# Substitutions in an antibody Fv against a Bacteroidota glyoxalase

Target, a Bacteroidota glyoxalase or one domain of it: MNDRPNDLLRIRPEIKKTKQFDSMSTEERFQNETLRPILKLQNPLLIAVFQRYIEMRKDVFFGLSVTKKLEYIEAALIKDQKFNNTIKGMVVGHFTISEYNAYTTNASALNKRIMTMVVKRIKDQVHLFEKSEKQAVISA

Starting Fv, numbered sequentially along each chain: VH: QVQLVESGGGVVQPGRSLRLSCAASGFTLSDNFMHWVRQTPDRGLEWVAIIFSIAGNKFYADSVKGRFTISRDNYKNTLYLQMNSLRAEDTAVYFCARAEYLGIILLIMVYWGQGTLVTVSS VL: DIQMTQSPSTLSASVGDRVTITCRASQSIGTYLAWYQQKPGKAPKLLIYKSSTLHTGVPSRFSGSGSGTEFTLTISGLQPDDFVTYYCLQDFDTTTFGQGTKVEIK

Backbone model:
């Protein structure tokens, strides 16, 4: 027997309170209560996964202007379906069964929300992705 | 079946404003990187602006930064270019274009409208 | 900004000729170079991207080469519909077009 639901909830970081009104949509509530905590938890892994993604593609990313790096990030996460599915799996894999059941009632919209949030998170951290001389990964 | 139709061009005086529209059909506009490009006989093609797909980031050529705004209306599936403080050098045919993902990290303008003429003269 | 210098500005040729158009970038752009064709009164049409890759549906008489700062478009066996204007485009940093090359019938 395992206590997966409680263990998953316990490891999630606290998120600063936002204004919450009864008019908050189901999607907004799921975003604030489920997605934001999971993305904060997964952030170090998201960074490592994206770093490997760009390194495995001949280091083209590192020579781009900032504007083109942001374009690259969005294209990779949205248009590369295999990578998109990998990233979604990293988030959905942290759902409790109750959260997964809620997710499936609106999966198409929530998948778009997940990827929008991941794209923004990676873009906000674009400065972290520098060409490695095989030592950047030691802190992971 | 991808179609882009620009409209809203016309003759305006310097310093005035004009809003261009680009009606999209056969695809969802907000799922795609969209551009404005302008053309004159003597300067040729000049990139003007881009709006990103899901995140909606916006970038502009230096010649129009601060004066032009790219935007979209997802319900109308329509791209816009708001052009303020127009100058004579803004006289051009304006095209909207959709980028296509053509492999590793390449978003290249493939689908273009037919253009709308903007003339800025006193 | 990266300037793209396209040459020649105008090129006279006959049907069946082989012609070469060049673009030079003011700094290295890797292979981030595309070629467009534009007929009068029409929107540009993509011919080649990533310096040498033919876009779907483009005839094989069009070919591209180059990397870094020097790029060429070659048309082998000019057809009547090829007597139009060609532009290069860099997409490495912002987006900059060359000035264009008009191919005219001799």
């Amino acid at each position: 027997m395992n206590d997966r639901p409680n263990d998953l909830l316990r490891i999630r970081p606290e998120i600063k309170k936002t204004k919450q009104f009864d008019s908050m949509s189901t999607e907004e509530r799921f975003q604030n209560e489920t997605l934001r905590p999971i993305l904060k938890l997964q952030n170090p892994l998201l960074i490592a996964v994206f770093q490997r993604y760009i390194e495995m593609r001949k280091d083209v990313f590192f020579g781009l202007s900032v504007t083109k790096k942001l374009e690259y990030i969005e294209a990779a996460l949205i248009k590369d379906q295999k990578f998109n599915n990998t990233i979604k799996g990293m988030v959905v894999g942290h759902f409790t069964i109750s959260e997964y059941n809620a997710y499936t009632t609106n999966a198409s919209a929530l998948n778009k929300r997940i990827m929008t949030m991941v794209v923004k998170r990676i873009k906000d951290q674009v400065h972290l992705f520098e060409k490695s001389e095989k030592q950047a990964v030691i802190s992971a | 079946q991808v179609q882009l139709v620009e409209s809203g061009g016309g003759v305006v005086q310097p310093g005035r404003s004009l809003r261009l529209s680009c009606a999209a059909s056969g695809f969802t506009l907000s799922d795609n990187f969209m551009h404005w490009v302008r053309q004159t006989p003597d300067r040729g093609l000049e990139w003007v602006a881009i709006i990103f797909s899901i995140a909606g980031n916006k970038f502009y050529a230096d010649s129009v930064k601060g004066r032009f705004t790219i935007s979209r209306d997802n319900y109308k599936n329509t791209l816009y270019l708001q052009m303020n403080s127009l100058r004579a050098e803004d006289t051009a045919v304006y095209f909207c274009a959709r980028a296509e993902y053509l492999g590793i990290i390449l978003l290249i303008m493939v689908y273009w409208g037919q253009g709308t003429l903007v003339t800025v003269s006193s | 900004d990266i300037q793209m210098t396209q040459s020649p500005s105008t090129l006279s040729a006959s049907v069946g000729d082989r012609v070469t158009i060049t673009c030079r970038a003011s700094q290295s752009i890797g292979t981030y170079l595309a070629w467009y064709q534009q007929k009068p009164g029409k929107a540009p049409k993509l011919l080649i991207y990533k310096s040498s890759t033919l876009h779907t549906g483009v005839p094989s008489r069009f070919s591209g080469s180059g990397s870094g700062t020097e790029f060429t478009l070659t048309i082998s066996g000019l057809q009547p519909d090829d007597f139009v204007t060609y532009y290069c485009l860099q997409d490495f940093d912002t987006t900059t077009f060359g000035q264009g090359t008009k191919v005219e019938i001799k």

All structures and binding effects here are computed, not measured.

## 1. VH S53→G / VL T94→S

The starting design is the first reference. VH S53, in CDR-H2, hydrogen-bonds to target E74, while VL T94, in CDR-L3, grazes target K68. Should we expect this pair to boost binding?

Result: No, expect a decline. VL S94 gains a backbone hydrogen bond to target K68, but VH G53 barely reaches target E74, and VH F52 and I54 also lose contacts. Glycine may loosen the loop, though neither substitution is tested alone.

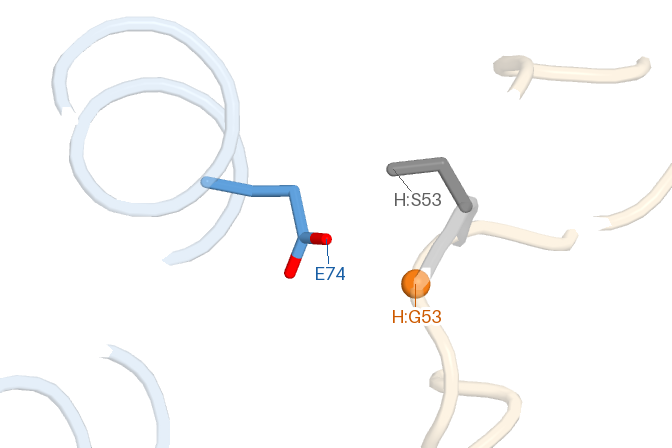
VH S53→G beside target E74, with the old side chain gray, the new one orange and target residues blue. In every panel, a dashed line is a polar contact in that particular model; only those that persist from model to model count as bonds in the text.

## 2. VL T95→D

VL T95, in CDR-L3, has no steady contact with the target. What is the predicted binding verdict on aspartate here?

Result: Unfavorable, with much weaker binding predicted. The mutant has no reliable docked structure, so contacts cannot explain the loss. One possibility is charge crowding in a loop that already holds VL D91 and D93.

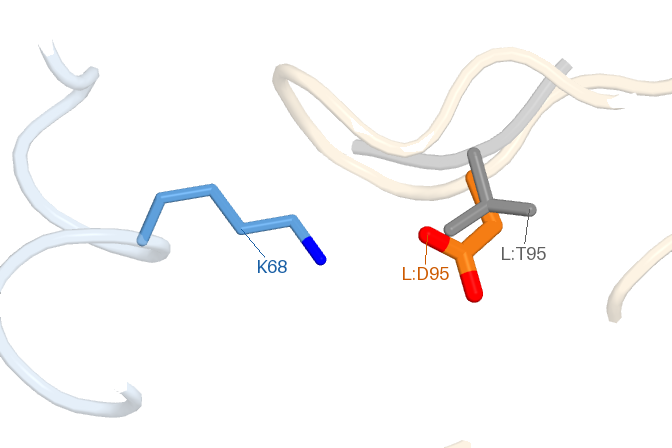
VL T95→D with target K68.

## 3. VH N57→Q

VH N57, in CDR-H2, hydrogen-bonds to target K123. If it became glutamine, would predicted binding suffer?

Result: No, it should hold steady, and the reference stays. VH Q57 keeps the hydrogen bond and packs against target K123, while VH F52 loses its contact with that lysine. The longer amide seems merely to redistribute contacts.

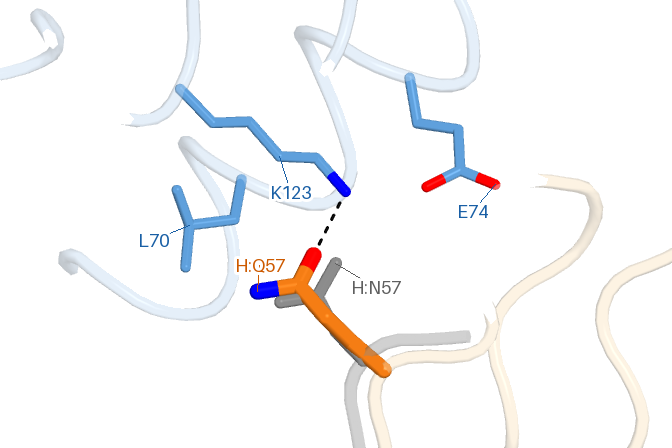
VH N57→Q with target L70, E74 and K123.

## 4. VH F52→L / VH I105→H

VH F52, in CDR-H2, lies against target L70, E71, E74 and K123. VH I105, in CDR-H3, touches target V60 and Y72. What does this pair do to modelled binding?

Result: It weakens modelled binding sharply, and no convincing complex emerges. Polar histidine may suit the hydrophobic patch poorly, but the two effects cannot be separated.

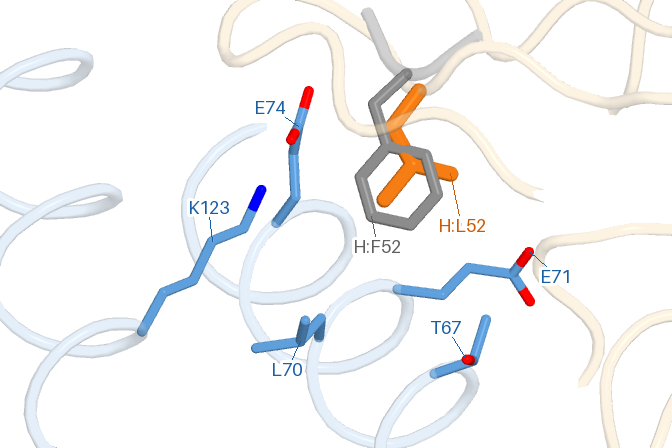
VH F52→L overlaid on the reference pose, with target T67, L70, E71, E74 and K123.

## 5. VL Y32→I

VL Y32, in CDR-L1, rests against target V60. Is the predicted effect of isoleucine on affinity positive, negative or null?

Result: Positive in the model, and this mutant becomes the reference. VL I32 only brushes target V60 and L64, so added contact does not explain the gain. A smaller aliphatic side chain may let neighboring loops settle more comfortably.

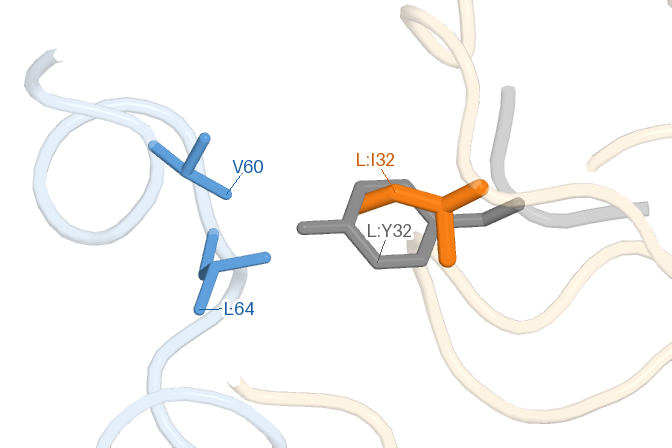
VL Y32→I with target V60 and L64.

## 6. VH I54→V / VH I105→A

VH I54, in CDR-H2, makes a backbone hydrogen bond to target E74 and packs against target I78 and T116. VH I105 touches target V60 and Y72. Does shrinking both impair predicted binding?

Result: No, predicted binding is left intact, and the reference is unchanged. VH V54 keeps the hydrogen bond and packs against target E74 and I78, while VH A105 retains only target Y72. Either both sites tolerate smaller nonpolar residues, or a gain offsets a loss.

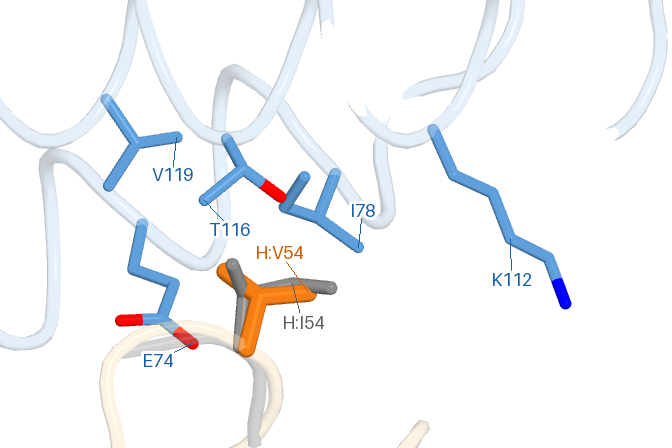
VH I54→V with target E74, I78, K112, T116 and V119.

## 7. VH D31→F / VH F52→L

VH D31, in CDR-H1, makes a backbone hydrogen bond to target K79, and VH F52 covers target L70, E71, E74 and K123. Should we expect this pair to boost binding?

Result: No, expect a steep decline. The mutant finds no dependable binding position. Replacing an acid with an aromatic ring near target lysines may be costly, but VH F52→L, shared with mutant 4, could also contribute.

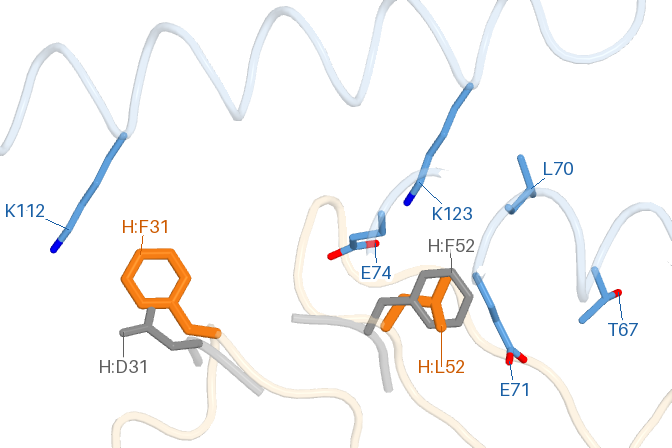
VH D31→F / VH F52→L with target T67, L70, E71, E74, K112 and K123.

## 8. VH Y101→I

VH Y101, in CDR-H3, packs against target K79 and D80. What is the predicted binding verdict on isoleucine here?

Result: Unfavorable, with weaker binding predicted. VH I101 touches target A75 and K79 but not D80. VH I104 gains contact with target K58, and VH I105 with target A75 and A76, yet these do not compensate. Tyrosine's flat ring and hydroxyl probably suit this charged edge better.

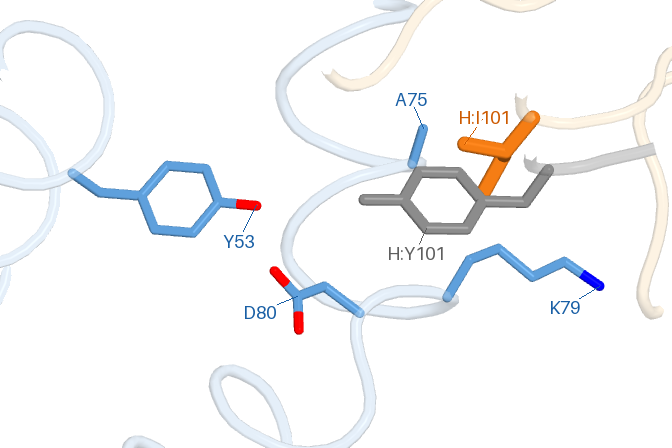
VH Y101→I with target Y53, A75, K79 and D80.

## 9. VH S53→K / VH L107→Y

VH S53 hydrogen-bonds to target E74, and VH L107, in CDR-H3, lies against target E71 and A75. If both substitutions were made, would predicted binding suffer?

Result: No, it should hold steady, so the reference remains. VH Y107 keeps the packing and adds a backbone hydrogen bond to target E71. VH K53 trades its hydrogen bonds for packing against target E74 and sits near the like-charged target K79. VH D31 and A55 lose backbone hydrogen bonds, while VH I54 gains one to target K123. Gains and losses appear to cancel.

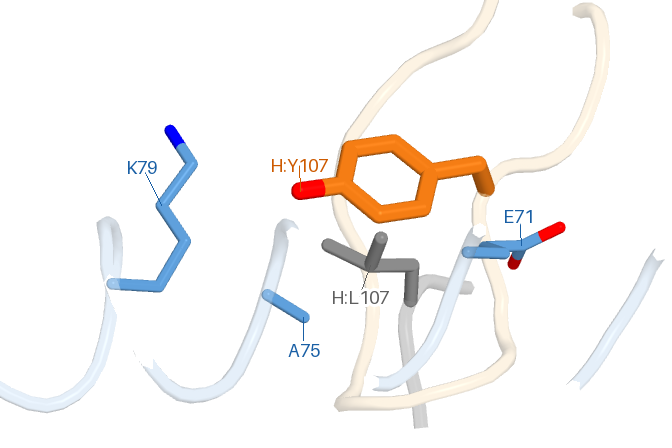
VH L107→Y with target E71, A75 and K79.

## 10. VH F52→P

VH F52 still spans target L70, E71, E74 and K123. What does proline here do to modelled binding?

Result: It weakens modelled binding greatly, leaving no trustworthy pose. Proline has little reach and constrains the backbone, which may distort the stretch of CDR-H2 that holds target E74.

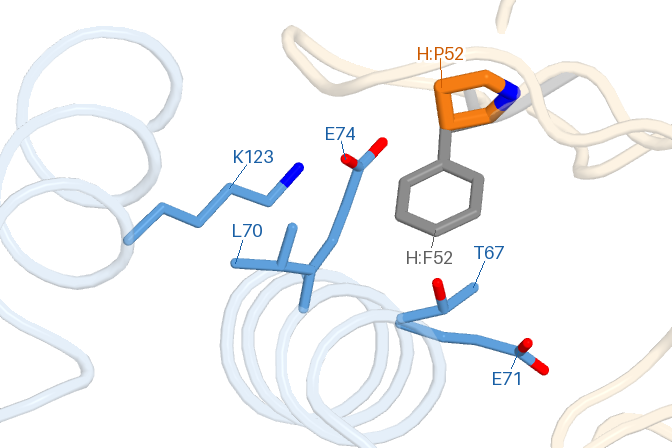
VH F52→P overlaid on the reference pose, with target T67, L70, E71, E74 and K123.

## 11. VH F52→L / VH I54→V

VH F52 contacts target L70, E71, E74 and K123. VH I54 bonds to target E74 through the backbone and touches target I78 and T116. Is this pair's predicted effect on affinity positive, negative or null?

Result: Positive by prediction, and both substitutions enter the reference. VH L52 packs only against target E71, and VH A55 loses its backbone bond to target E74. VH V54, however, keeps its bond and packs against target E74, I78, T116 and V119. Trimming both residues may seat the loop more snugly. Neither earns sole credit, and the contrast with mutants 4 and 7 suggests that leucine's effect depends on its partner.

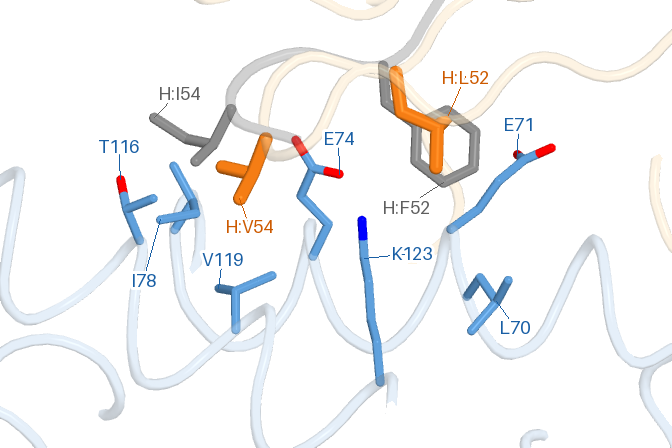
VH F52→L / VH I54→V with target L70, E71, E74, I78, T116, V119 and K123.

## 12. VH L52→V / VL T94→R

VH L52 packs against target E71, and VL T94 now makes a backbone hydrogen bond to target K68. Does this pair impair predicted binding?

Result: Yes, predicted binding is badly impaired, with no credible complex. Arginine may repel target K68, and valine may be too short to reach target E71. Either could be responsible.

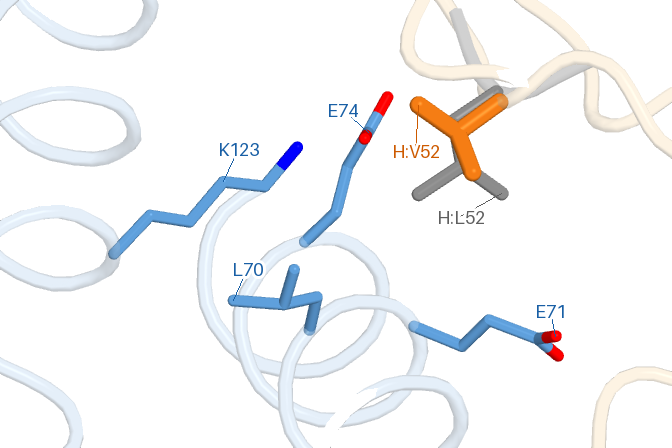
VH L52→V overlaid on the reference pose, with target L70, E71, E74 and K123.

## 13. VH F33→Y / VH L106→M

VH F33, in CDR-H1, lies against target E71 and E74. VH L106, in CDR-H3, touches target L64 and Y72. Should we expect these substitutions to boost binding?

Result: No, expect a large decline. The mutant does not dock reliably, so no contacts reveal the cause. The added hydroxyl may lack room, or flexible methionine may fit less well than leucine.

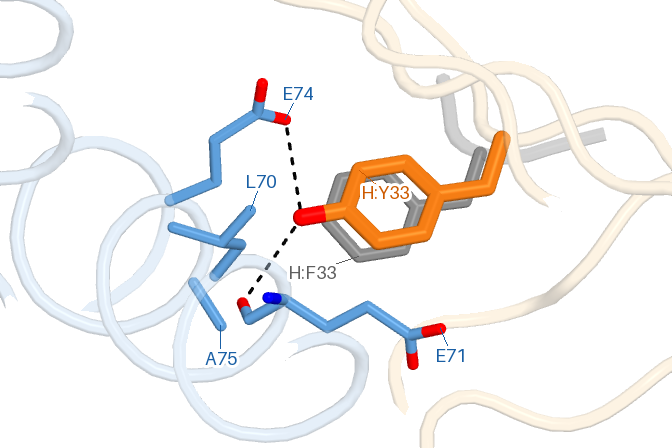
VH F33→Y with target L70, E71, E74 and A75.

## 14. VH A55→L / VH N57→D

In CDR-H2, VH A55 now has no steady target contact, while VH N57 hydrogen-bonds to target K123. What is the predicted binding verdict on this pair?

Result: Favorable, with stronger binding predicted, and the mutant becomes the reference. VH L55 reaches target V119 and K120, and VH D57 forms a salt bridge with target K123. Together these plausibly outweigh the aspartate's closeness to the like-charged target E74, though their separate shares are unknown.

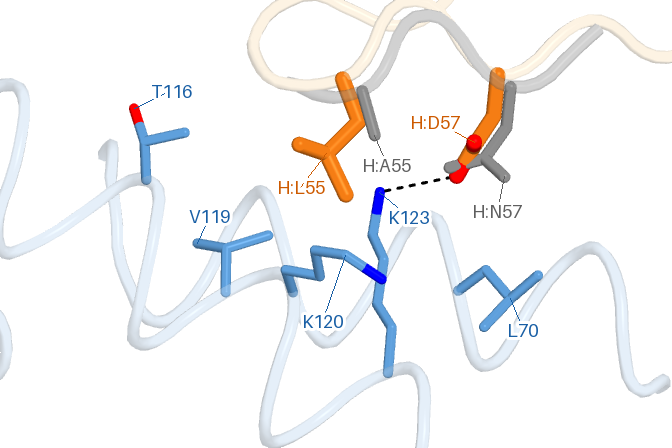
VH A55→L / VH N57→D with target L70, T116, V119, K120 and K123.

## 15. VH F33→W / VH Y101→I

VH F33 packs against target E71 and E74, and VH Y101 against target K79. If both were replaced, would predicted binding suffer?

Result: Yes, it is expected to suffer greatly. VH W33 hydrogen-bonds to target E74 and packs against target E74, A75 and K79, but leaves E71. VH I101 touches target A75 and K79. VH L106 loses target L64, and VH L107 loses target K79. Since VH Y101→I alone costs less on an earlier reference, the bulky indole may add harm by displacing CDR-H3.

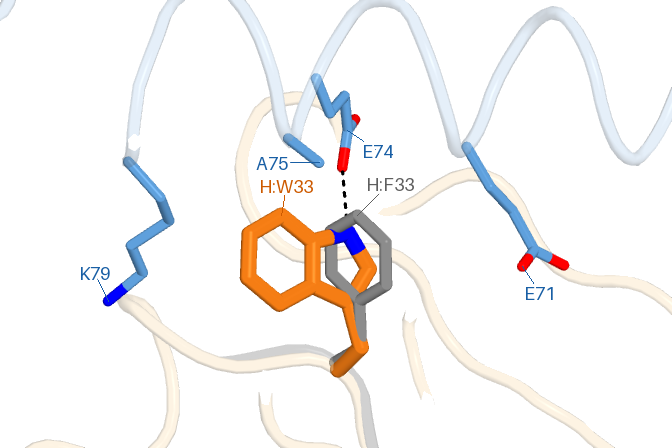
VH F33→W with target E71, E74, A75 and K79.

## The final design and what the target favors

Mutant 14 is the best overall and is predicted to bind far better than the start. It carries VH F52→L / VH I54→V / VH A55→L / VH N57→D / VL Y32→I.

Final sequence: VH: QVQLVESGGGVVQPGRSLRLSCAASGFTLSDNFMHWVRQTPDRGLEWVAIILSVLGDKFYADSVKGRFTISRDNYKNTLYLQMNSLRAEDTAVYFCARAEYLGIILLIMVYWGQGTLVTVSS VL: DIQMTQSPSTLSASVGDRVTITCRASQSIGTILAWYQQKPGKAPKLLIYKSSTLHTGVPSRFSGSGSGTEFTLTISGLQPDDFVTYYCLQDFDTTTFGQGTKVEIK

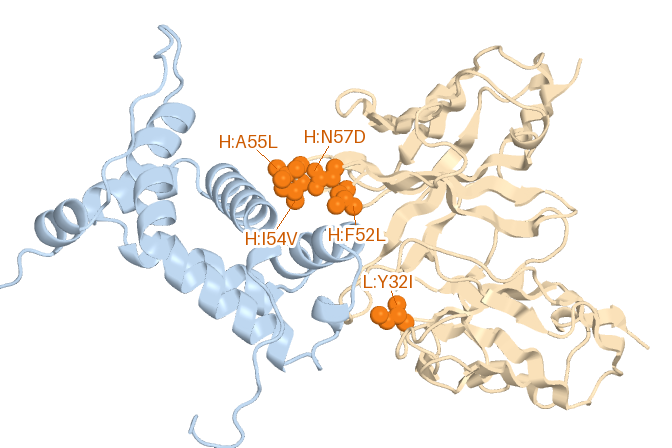
The whole final complex, with the target pale blue, the binder pale orange and side chains that differ from the start as orange spheres.

The predictions favor a CDR-H2 fitted around helical target E74, with hydrogen bonds from VH S53 and the backbone at VH V54. Aliphatic residues at VH 52, 54 and 55 cover target E71, I78, T116, V119 and K120. They also favor keeping phenylalanine at VH 33 against target E71 and E74, and tyrosine at VH 101 against target K79. Nonpolar VH 105 to 107 cover target L64, Y72, A75 and A76, and isoleucine is preferred over tyrosine at VL 32.

Well-placed acids meet the target's lysines in the final model: VH D31 pairs with K112, VH D57 with K123, and VL D91 with K68.

The predictions argue against proline at VH 52, isoleucine at VH 101 and aspartate at VL 95. On evidence from paired substitutions only, they also disfavor phenylalanine at VH 31, larger rings at VH 33, valine at VH 52, glycine at VH 53, histidine at VH 105, methionine at VH 106 and arginine at VL 94.